# Fitting a nanobody to an arginine-rich strand of a DUF5615 protein

A β-strand in which arginine alternates with isoleucine poses a mixed chemical problem: a binder meets positive charges, nonpolar side chains and backbone hydrogen-bonding groups within a few residues. Such a strand, together with a neighbouring helix, forms the site considered here on a DUF5615 domain-containing protein from Mesotoga.

Target sequence: MKEKFKLDENLPEAALALFRKNNFDAVNVTEEQLAGATDECILTVCGNENRVLVTQDLDFSDITLLGRTEIPGIIIFRLKSQSREAVIETLEKLIPLLKENSATGKIMIVSENRIRIREV

Starting nanobody (VHH): QLQLVETGGGLVKPGGSLRLSCVVSGFTHEVLAQAWVRQAPGKELEWVSDIYAESGAKYYADSVKGRFTISTDNAKNTLYLQMSSLKPEDTAVYYCARIERGGNWYEVYWGQGTQVTVSS

Here is the predicted structure of the unmutated complex.
């Protein structure tokens, strides 16, 4: 088990289940009663827990966040469809990459047919 | 915007052959690798074969080694998968994948997939 993840409230419960089925240490913000917390609060918690943030909020796409906070990495789903099925289908394509490649030090922007990866 | 379109899928009898094609359009960046990935019904994605742009090195999953051949035609911006001695367990949606690099980022792209069904 290499990296730990924290899923934002906007991701479906099935996404959390899929991470755990694949032996990743994952939690979501609703289980920790962080729903409605500020972006800065969520980043601070992820940094303290050494967890990669998984979100649908593009406000987290600023690469300087990795240099200004202790957060290990950020994965952002930017999908055209808002359906739970689209999130799960996309996550299924992402998971094999996460097994082979660290998300640490990266911002990954994930869409239905593309992942853009930026490194510091 | 780069797009990948897979073609060549269909219904084939066990022992048969198919050739899948993946045409790349909207090109701009350095290609690092291209791949075929498949997902059988209810199964995880499986990386079937890779070809690396610089070295030309090829990889095959054990399940397809000796039966499948990956190749490229750079003049046509096309990636191929020649499949022979097909088995029912090769039934899946086949996606092509492409990894490109620019500045301080790289991108992994997938197409929409093409269905291959191996059945009597």

All structures and effects come from comparing computer predictions of the complex, and none is measured. Residues are numbered sequentially along each chain, without an antibody numbering scheme.

In the starting model, the binder's CDR3 runs alongside the target strand. Binder residues Tyr106, Val108 and Trp110 form backbone hydrogen bonds with target Ile117, Ile115 and Asn113, respectively, while the binder's framework meets the target helix at Lys93, Leu97 and Lys99. Each design mutates the incumbent, the best binder so far, and is compared with it.

## Design 1: Y106I

Tyr106 in CDR3 rests against target Ile117 as well as pairing with its backbone. Replacing it with isoleucine is predicted to be advantageous, and this design becomes the incumbent.

Ile106 keeps the hydrogen bond but gives up the packing, so its own contacts do not explain the gain. A β-branched side chain may suit the extended backbone here.

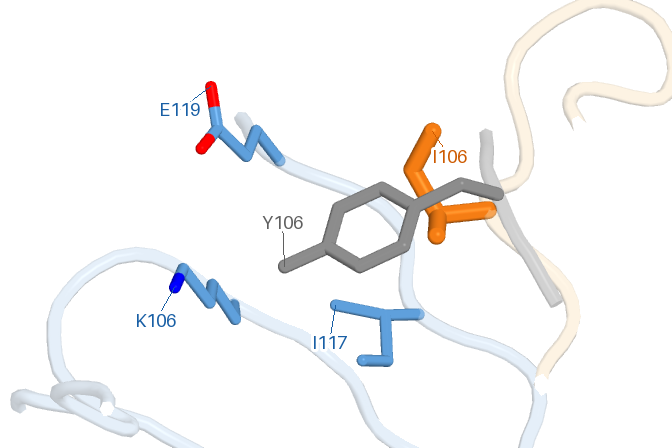
Y106I beside target Lys106, Ile117 and Glu119, with the old side chain in gray, the new one in orange and target residues in blue. Here and below, any dashes link polar atoms that lie close in one sampled model; some don't hold up in repeat predictions, and the text doesn't count them.

## Design 2: W105H and V108D

In CDR3, Trp105 lies against target Ile109, Arg116, Ile117 and Arg118, and Val108 pairs with the backbone of target Ile115. The double mutation is predicted to be severely damaging and is discarded.

The model finds no reliable placement for the binder. Histidine offers less surface than tryptophan, and aspartate brings charge near nonpolar residues, so either could be responsible.

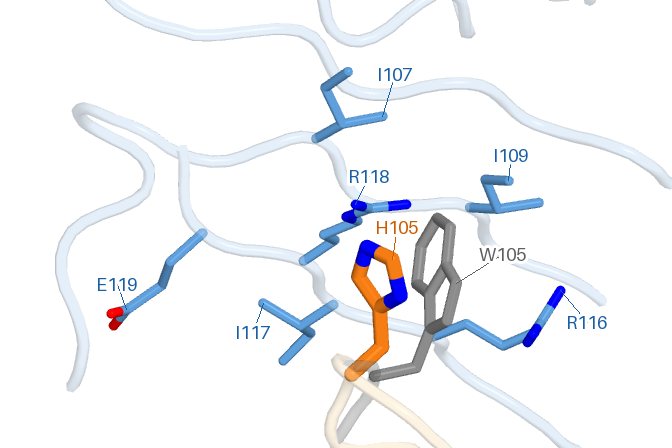
W105H, laid onto the earlier design's pose, with target residues including Ile109, Arg116, Ile117 and Arg118.

## Design 3: W105Y and E107V

Tyrosine replaces Trp105 and its broad contact with the strand, while valine replaces CDR3 Glu107, which forms salt bridges with target Arg114 and Arg116. The predicted effect is strongly damaging, and the incumbent stands.

No dependable pose emerges. The smaller ring and the missing negative charge are both plausible causes, which this pair cannot separate.

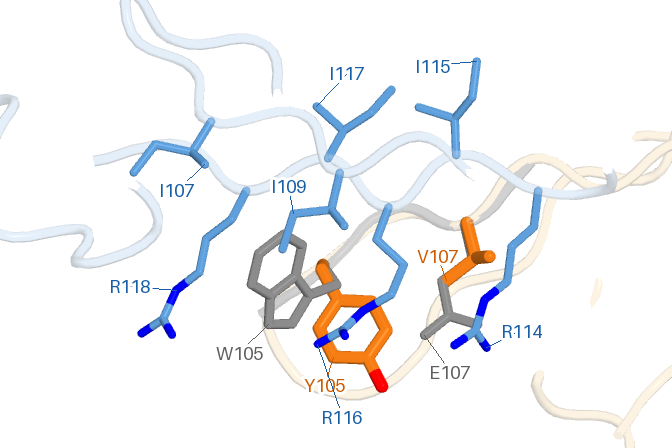
W105Y and E107V with target Ile107, Ile109 and the stretch from Arg114 to Arg118.

## Design 4: E107D

Here the binder's acid between target Arg114 and Arg116 is shortened by one methylene group. This mutation is predicted to be advantageous and is carried forward.

Asp107 lies against both arginines, although it forms a salt bridge only with Arg116 in this model. The benefit may come from a closer fit, with a less flexible side chain holding the same charge.

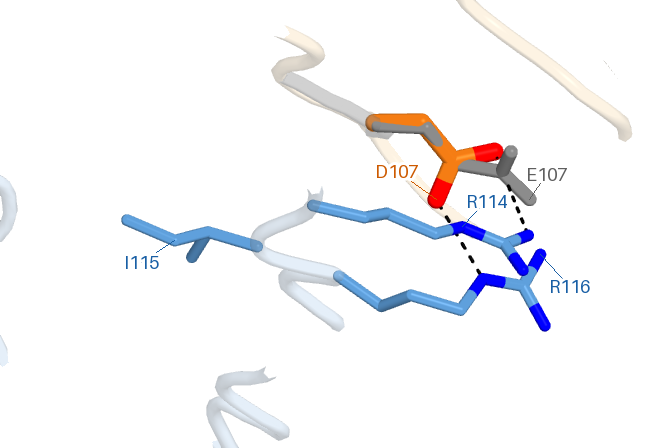
E107D beside target Arg114, Ile115 and Arg116.

## Design 5: N104L and D107N

Asn104 in CDR3 touches target Arg118, and binder Asp107 pairs its charge with target Arg116. Together, leucine and asparagine at these positions are predicted to be damaging, so neither is kept.

Leu104 still touches Arg118, but Asn107 offers Arg116 only a hydrogen bond. Binder Trp110 also loses a hydrogen bond to the backbone of target Glu112. Neutralizing the acid is a likely cause, though the leucine may contribute.

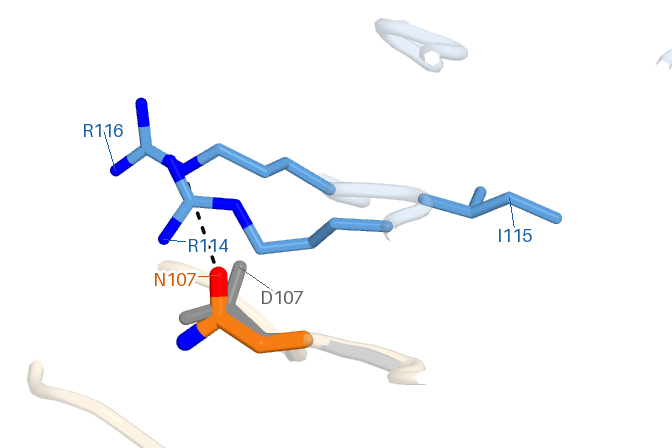
D107N beside target Arg114, Ile115 and Arg116.

## Design 6: I106Y

Binder Ile106, which contacts target Ile117 through its backbone, returns to tyrosine, now with Asp107 beside it. The reversal is predicted to be tolerated, with little net change, and the incumbent keeps isoleucine.

Tyr106 again rests on Ile117, and binder Asn104 gains a backbone hydrogen bond with target Glu119. Binder Trp105, however, loses contact with target Ile109 and Ile117. These changes may offset each other, and the earlier preference for isoleucine appears to depend on context.

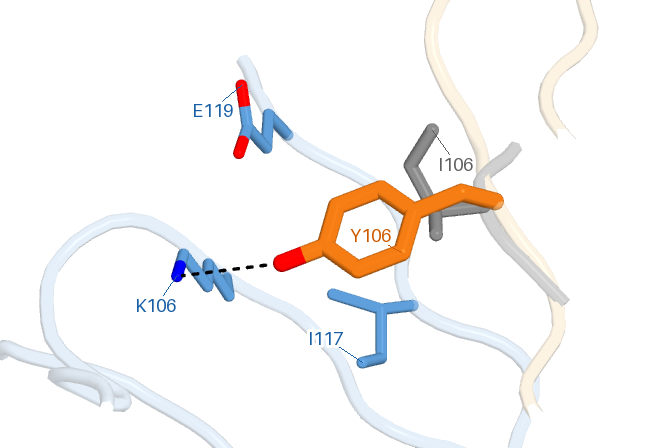
I106Y beside target Lys106, Ile117 and Glu119.

## Design 7: Y109F

Tyr109 at the end of CDR3 leans on target Arg114. Removing its hydroxyl group is predicted to be neutral, and the mutation is not adopted.

Phe109 makes the same contact, and framework Leu45 gains one with target Glu92. The ring probably supplies most of what this position contributes.

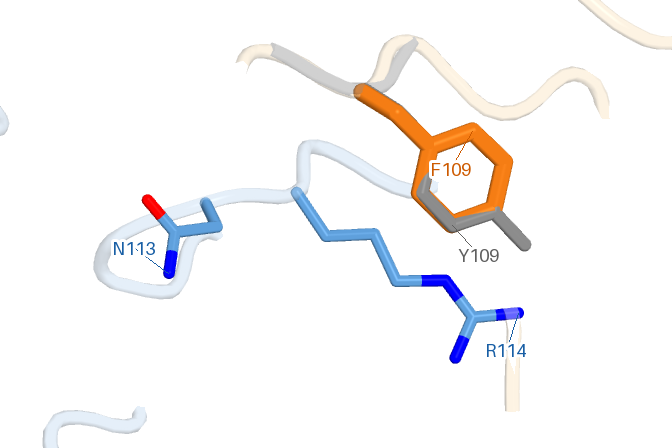
Y109F beside target Asn113 and Arg114.

## Design 8: V108N

Binder Val108, whose steady contact is a backbone hydrogen bond with target Ile115, becomes a polar residue of similar size. Asparagine is predicted to be highly damaging, and valine stays.

The binder can no longer be placed with confidence. Asparagine favors strands less than valine does and may be poorly accommodated near target Leu97, Ile115 and Ile117. A side chain can thus matter even where the visible contact belongs to the backbone.

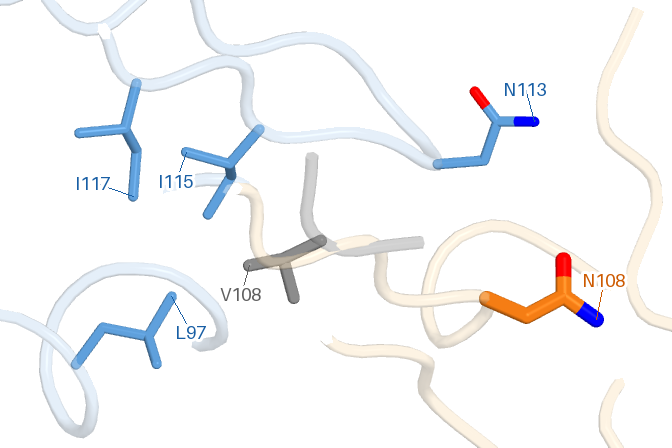
V108N, laid onto the earlier design's pose, with target Leu97, Asn113, Ile115 and Ile117.

## Design 9: G102D and N104P

Within CDR3, Gly102 has no consistent target contact, and Asn104 touches target Arg118. The combination of aspartate and proline is predicted to be advantageous, and both enter the incumbent.

Asp102 adds a salt bridge to target Arg116, while Pro104 preserves the contact with Arg118. The added charge may complement the basic strand, and proline may restrict the loop, but the gain cannot be assigned to either alone.

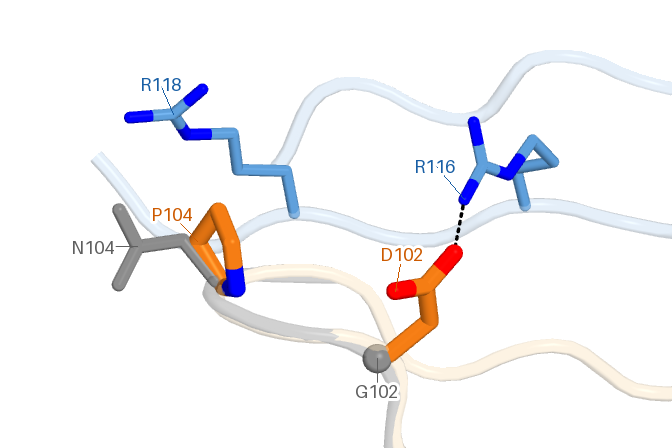
G102D and N104P beside target Arg116 and Arg118.

## Design 10: Y52G

Tyr52 in CDR2 makes no lasting contact with the target. Deleting its side chain is predicted to be tolerated, without benefit, so the incumbent is unchanged.

Gly52 is likewise out of contact, which probably explains the indifference. Elsewhere, framework Leu45 comes to touch target Pro96.

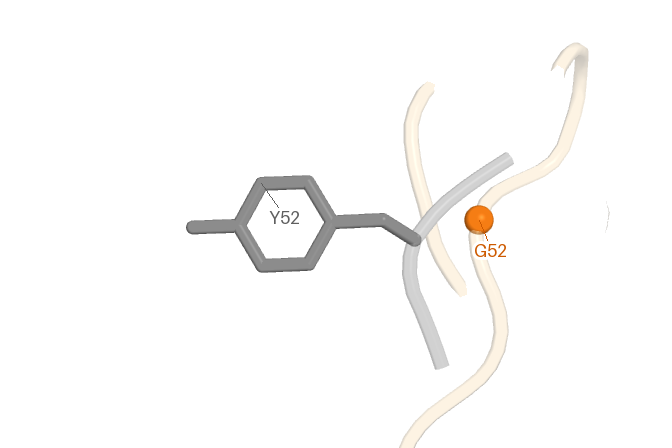
Y52G, with no target residue close enough to be drawn.

## Design 11: D107R

In the present incumbent, Asp107 forms salt bridges with both Arg114 and Arg116 of the target. Reversing its charge is predicted to be severely damaging, and aspartate is retained.

The model yields no trustworthy arrangement of the complex. Repulsion between the new arginine and the target's pair is the simplest inference, although the added bulk may also interfere.

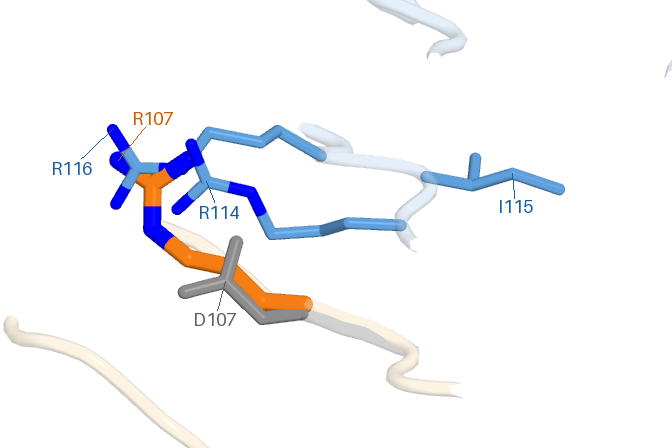
D107R, laid onto the earlier design's pose, with target Arg114, Ile115 and Arg116.

## Design 12: Y52K

Lysine now replaces binder Tyr52, the CDR2 residue with no regular partner on the target. The prediction is essentially unchanged, and this tolerated mutation is left behind.

Lys52 finds no partner either. Positive charge appears harmless at this distance from the target's arginines.

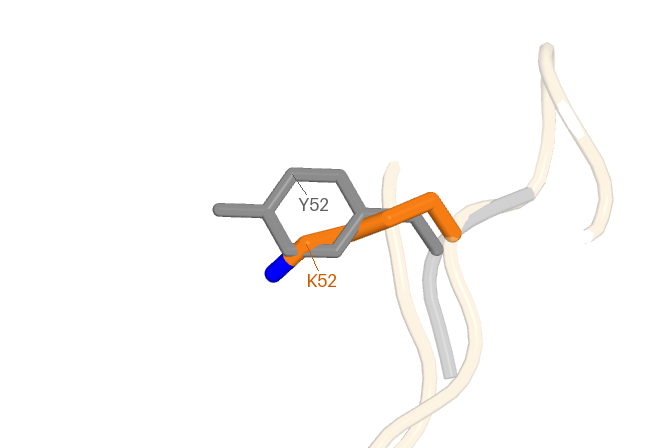
Y52K, with no target residue near enough to show.

## Design 13: W105Q

Binder Trp105, which spans target Ile109, Arg116, Ile117 and Arg118, is mutated on its own. Glutamine is predicted to be strongly damaging and is rejected.

Gln105 touches both arginines and forms a hydrogen bond with Arg116, but reaches neither isoleucine. Binder Pro104 also loses contact with Arg118. One polar bond apparently cannot replace the broad nonpolar surface of the indole.

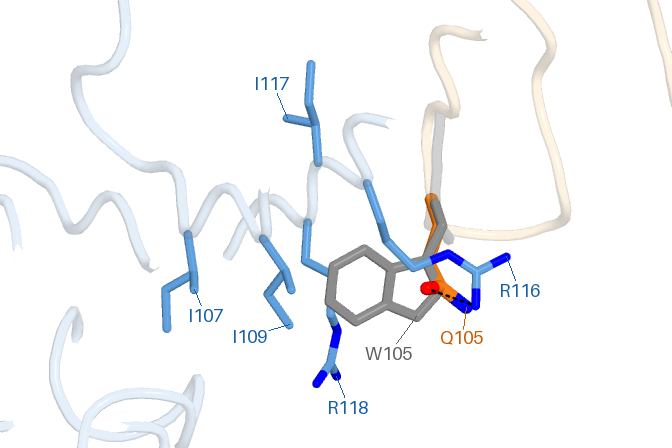
W105Q among target Ile107, Ile109, Arg116, Ile117 and Arg118.

## Design 14: P104W

Binder Pro104 sits against target Arg118. The much larger tryptophan is predicted to be tolerated, performing about as well as the proline, which remains.

Trp104 touches the same arginine, and framework Leu45 picks up target Pro96. The rigidity of proline therefore seems dispensable in this background.

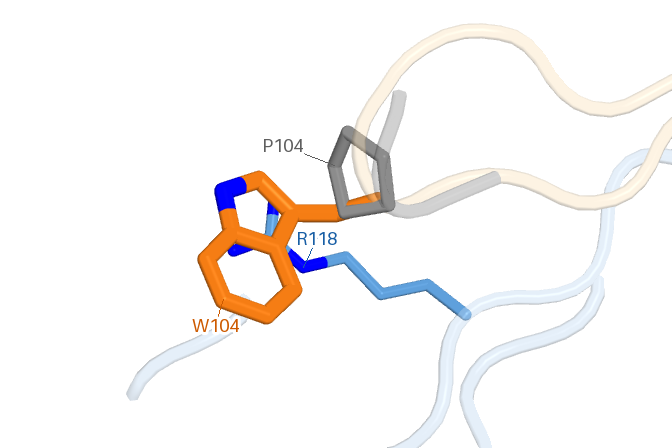
P104W beside target Arg118.

## Design 15: W105E

An acid takes the place of binder Trp105 against target Ile109, Arg116, Ile117 and Arg118. This exchange is predicted to be damaging, and the incumbent keeps tryptophan.

Glu105 forms salt bridges with both arginines but misses the isoleucines. Binder Pro104 and Asp107 lose their packing against the target's arginines, while binder Tyr109 gains a hydrogen bond to target Arg114 and Leu45 meets target Pro96. The penalty is milder than with glutamine, suggesting that charge pairing partly compensates for the lost ring.

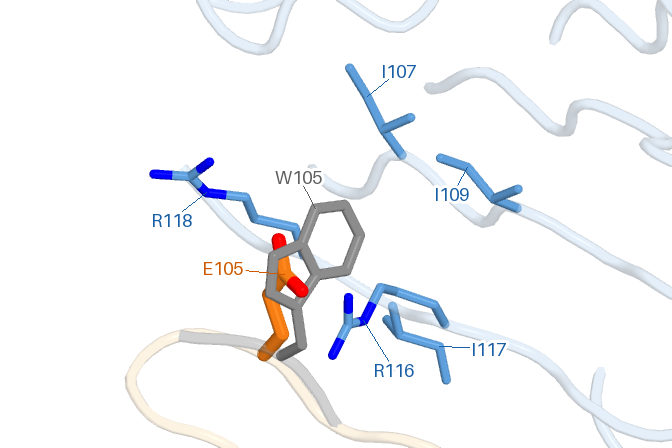
W105E among target Ile107, Ile109, Arg116, Ile117 and Arg118.

## Design 16: D102A

Binder Asp102 forms a salt bridge with target Arg116. Trimming it to alanine is predicted to be neutral, and the incumbent stays as it is.

Ala102 only grazes Arg116, and framework Leu45 gains contact with target Pro96. The bridge seems to contribute little, perhaps because binder Asp107 already engages the same arginine. This cautions against crediting it with the gain in Design 9.

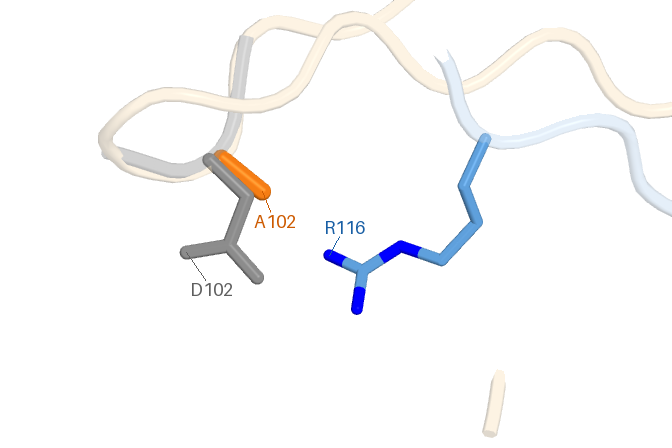
D102A beside target Arg116.

## Design 17: V108Y

Binder Val108, paired through its backbone with target Ile115, is enlarged to tyrosine. The mutation is predicted to be advantageous and gives a new incumbent.

Tyr108 keeps the hydrogen bond and also packs against target Leu97 in the helix and Ile117 in the strand. Its ring probably covers a nonpolar patch that valine cannot fill, consistent with the poor results of the designs carrying asparagine or aspartate here.

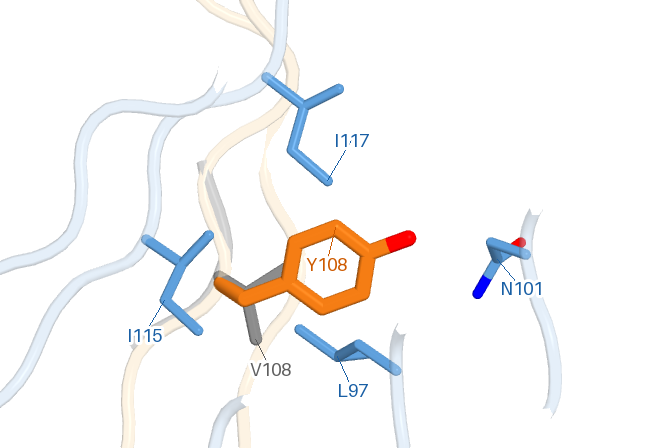
V108Y among target Leu97, Asn101, Ile115 and Ile117.

## Design 18: D102E and P104Y

Binder Asp102 pairs with target Arg116, and Pro104 touches target Arg118. Enlarging both binder residues is predicted to be tolerated but brings no clear gain, so neither mutation is carried forward.

Glu102 preserves the salt bridge, and Tyr104 the packing. This part of the loop appears to have room for varied side chains.

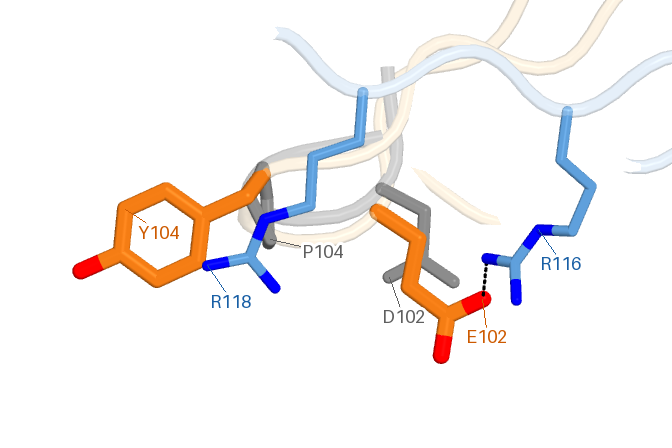
D102E and P104Y beside target Arg116 and Arg118.

## Design 19: W105L and D107W

Binder Trp105 covers target Ile109 and Arg116 through Arg118, while Asp107 bridges target Arg114 and Arg116. Substituting leucine and tryptophan is predicted to be highly damaging, and the incumbent holds.

No credible pose is obtained. The design removes both the indole at 105 and the charge at 107, and a tryptophan in the new position apparently makes up for neither, though their shares of the loss are unknown.

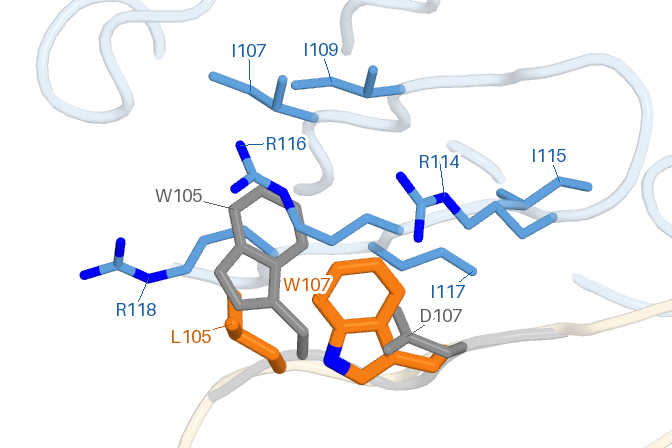
W105L and D107W with target Ile107, Ile109 and the stretch from Arg114 to Arg118.

## What the target asks of a binder

The best overall is Design 17, which carries G102D, N104P, Y106I, E107D and V108Y. It ranks far above the starting nanobody in the predictions, and its interface is modelled with moderate confidence.

Final sequence: QLQLVETGGGLVKPGGSLRLSCVVSGFTHEVLAQAWVRQAPGKELEWVSDIYAESGAKYYADSVKGRFTISTDNAKNTLYLQMSSLKPEDTAVYYCARIERDGPWIDYYWGQGTQVTVSS

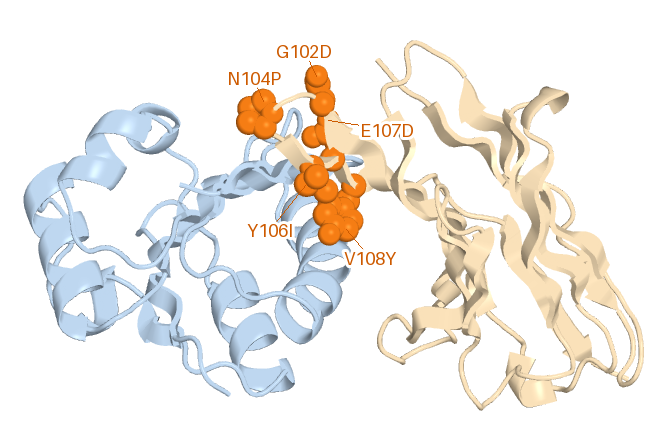
The final complex, with the target in pale blue, the binder in pale orange and the side chains that differ from the start as orange spheres.

The predictions favor a binder that pairs its backbone with the target strand through positions 106, 108 and 110, with three side chains carrying much of the interface. Position 105 does best with tryptophan, which covers target Ile109 and Ile117 along with the adjacent arginines. Position 107 calls for an acid, preferably aspartate, facing target Arg114 and Arg116. Position 108 calls for nonpolar surface, best supplied among the residues tried by tyrosine reaching target Leu97 and Ile117.

Binder positions 52, 102 and 104 allow more freedom, position 106 accepts isoleucine or tyrosine beside Asp107, and position 109 accepts tyrosine or phenylalanine. Framework Glu44, Leu45 and Tyr95 meet target Lys99, Pro96 and Lys93, respectively, but their importance is untested. The predictions argue against trading Trp105 for a smaller polar residue, even one that makes salt bridges, against removing or reversing the charge at 107, and against a small polar side chain at 108.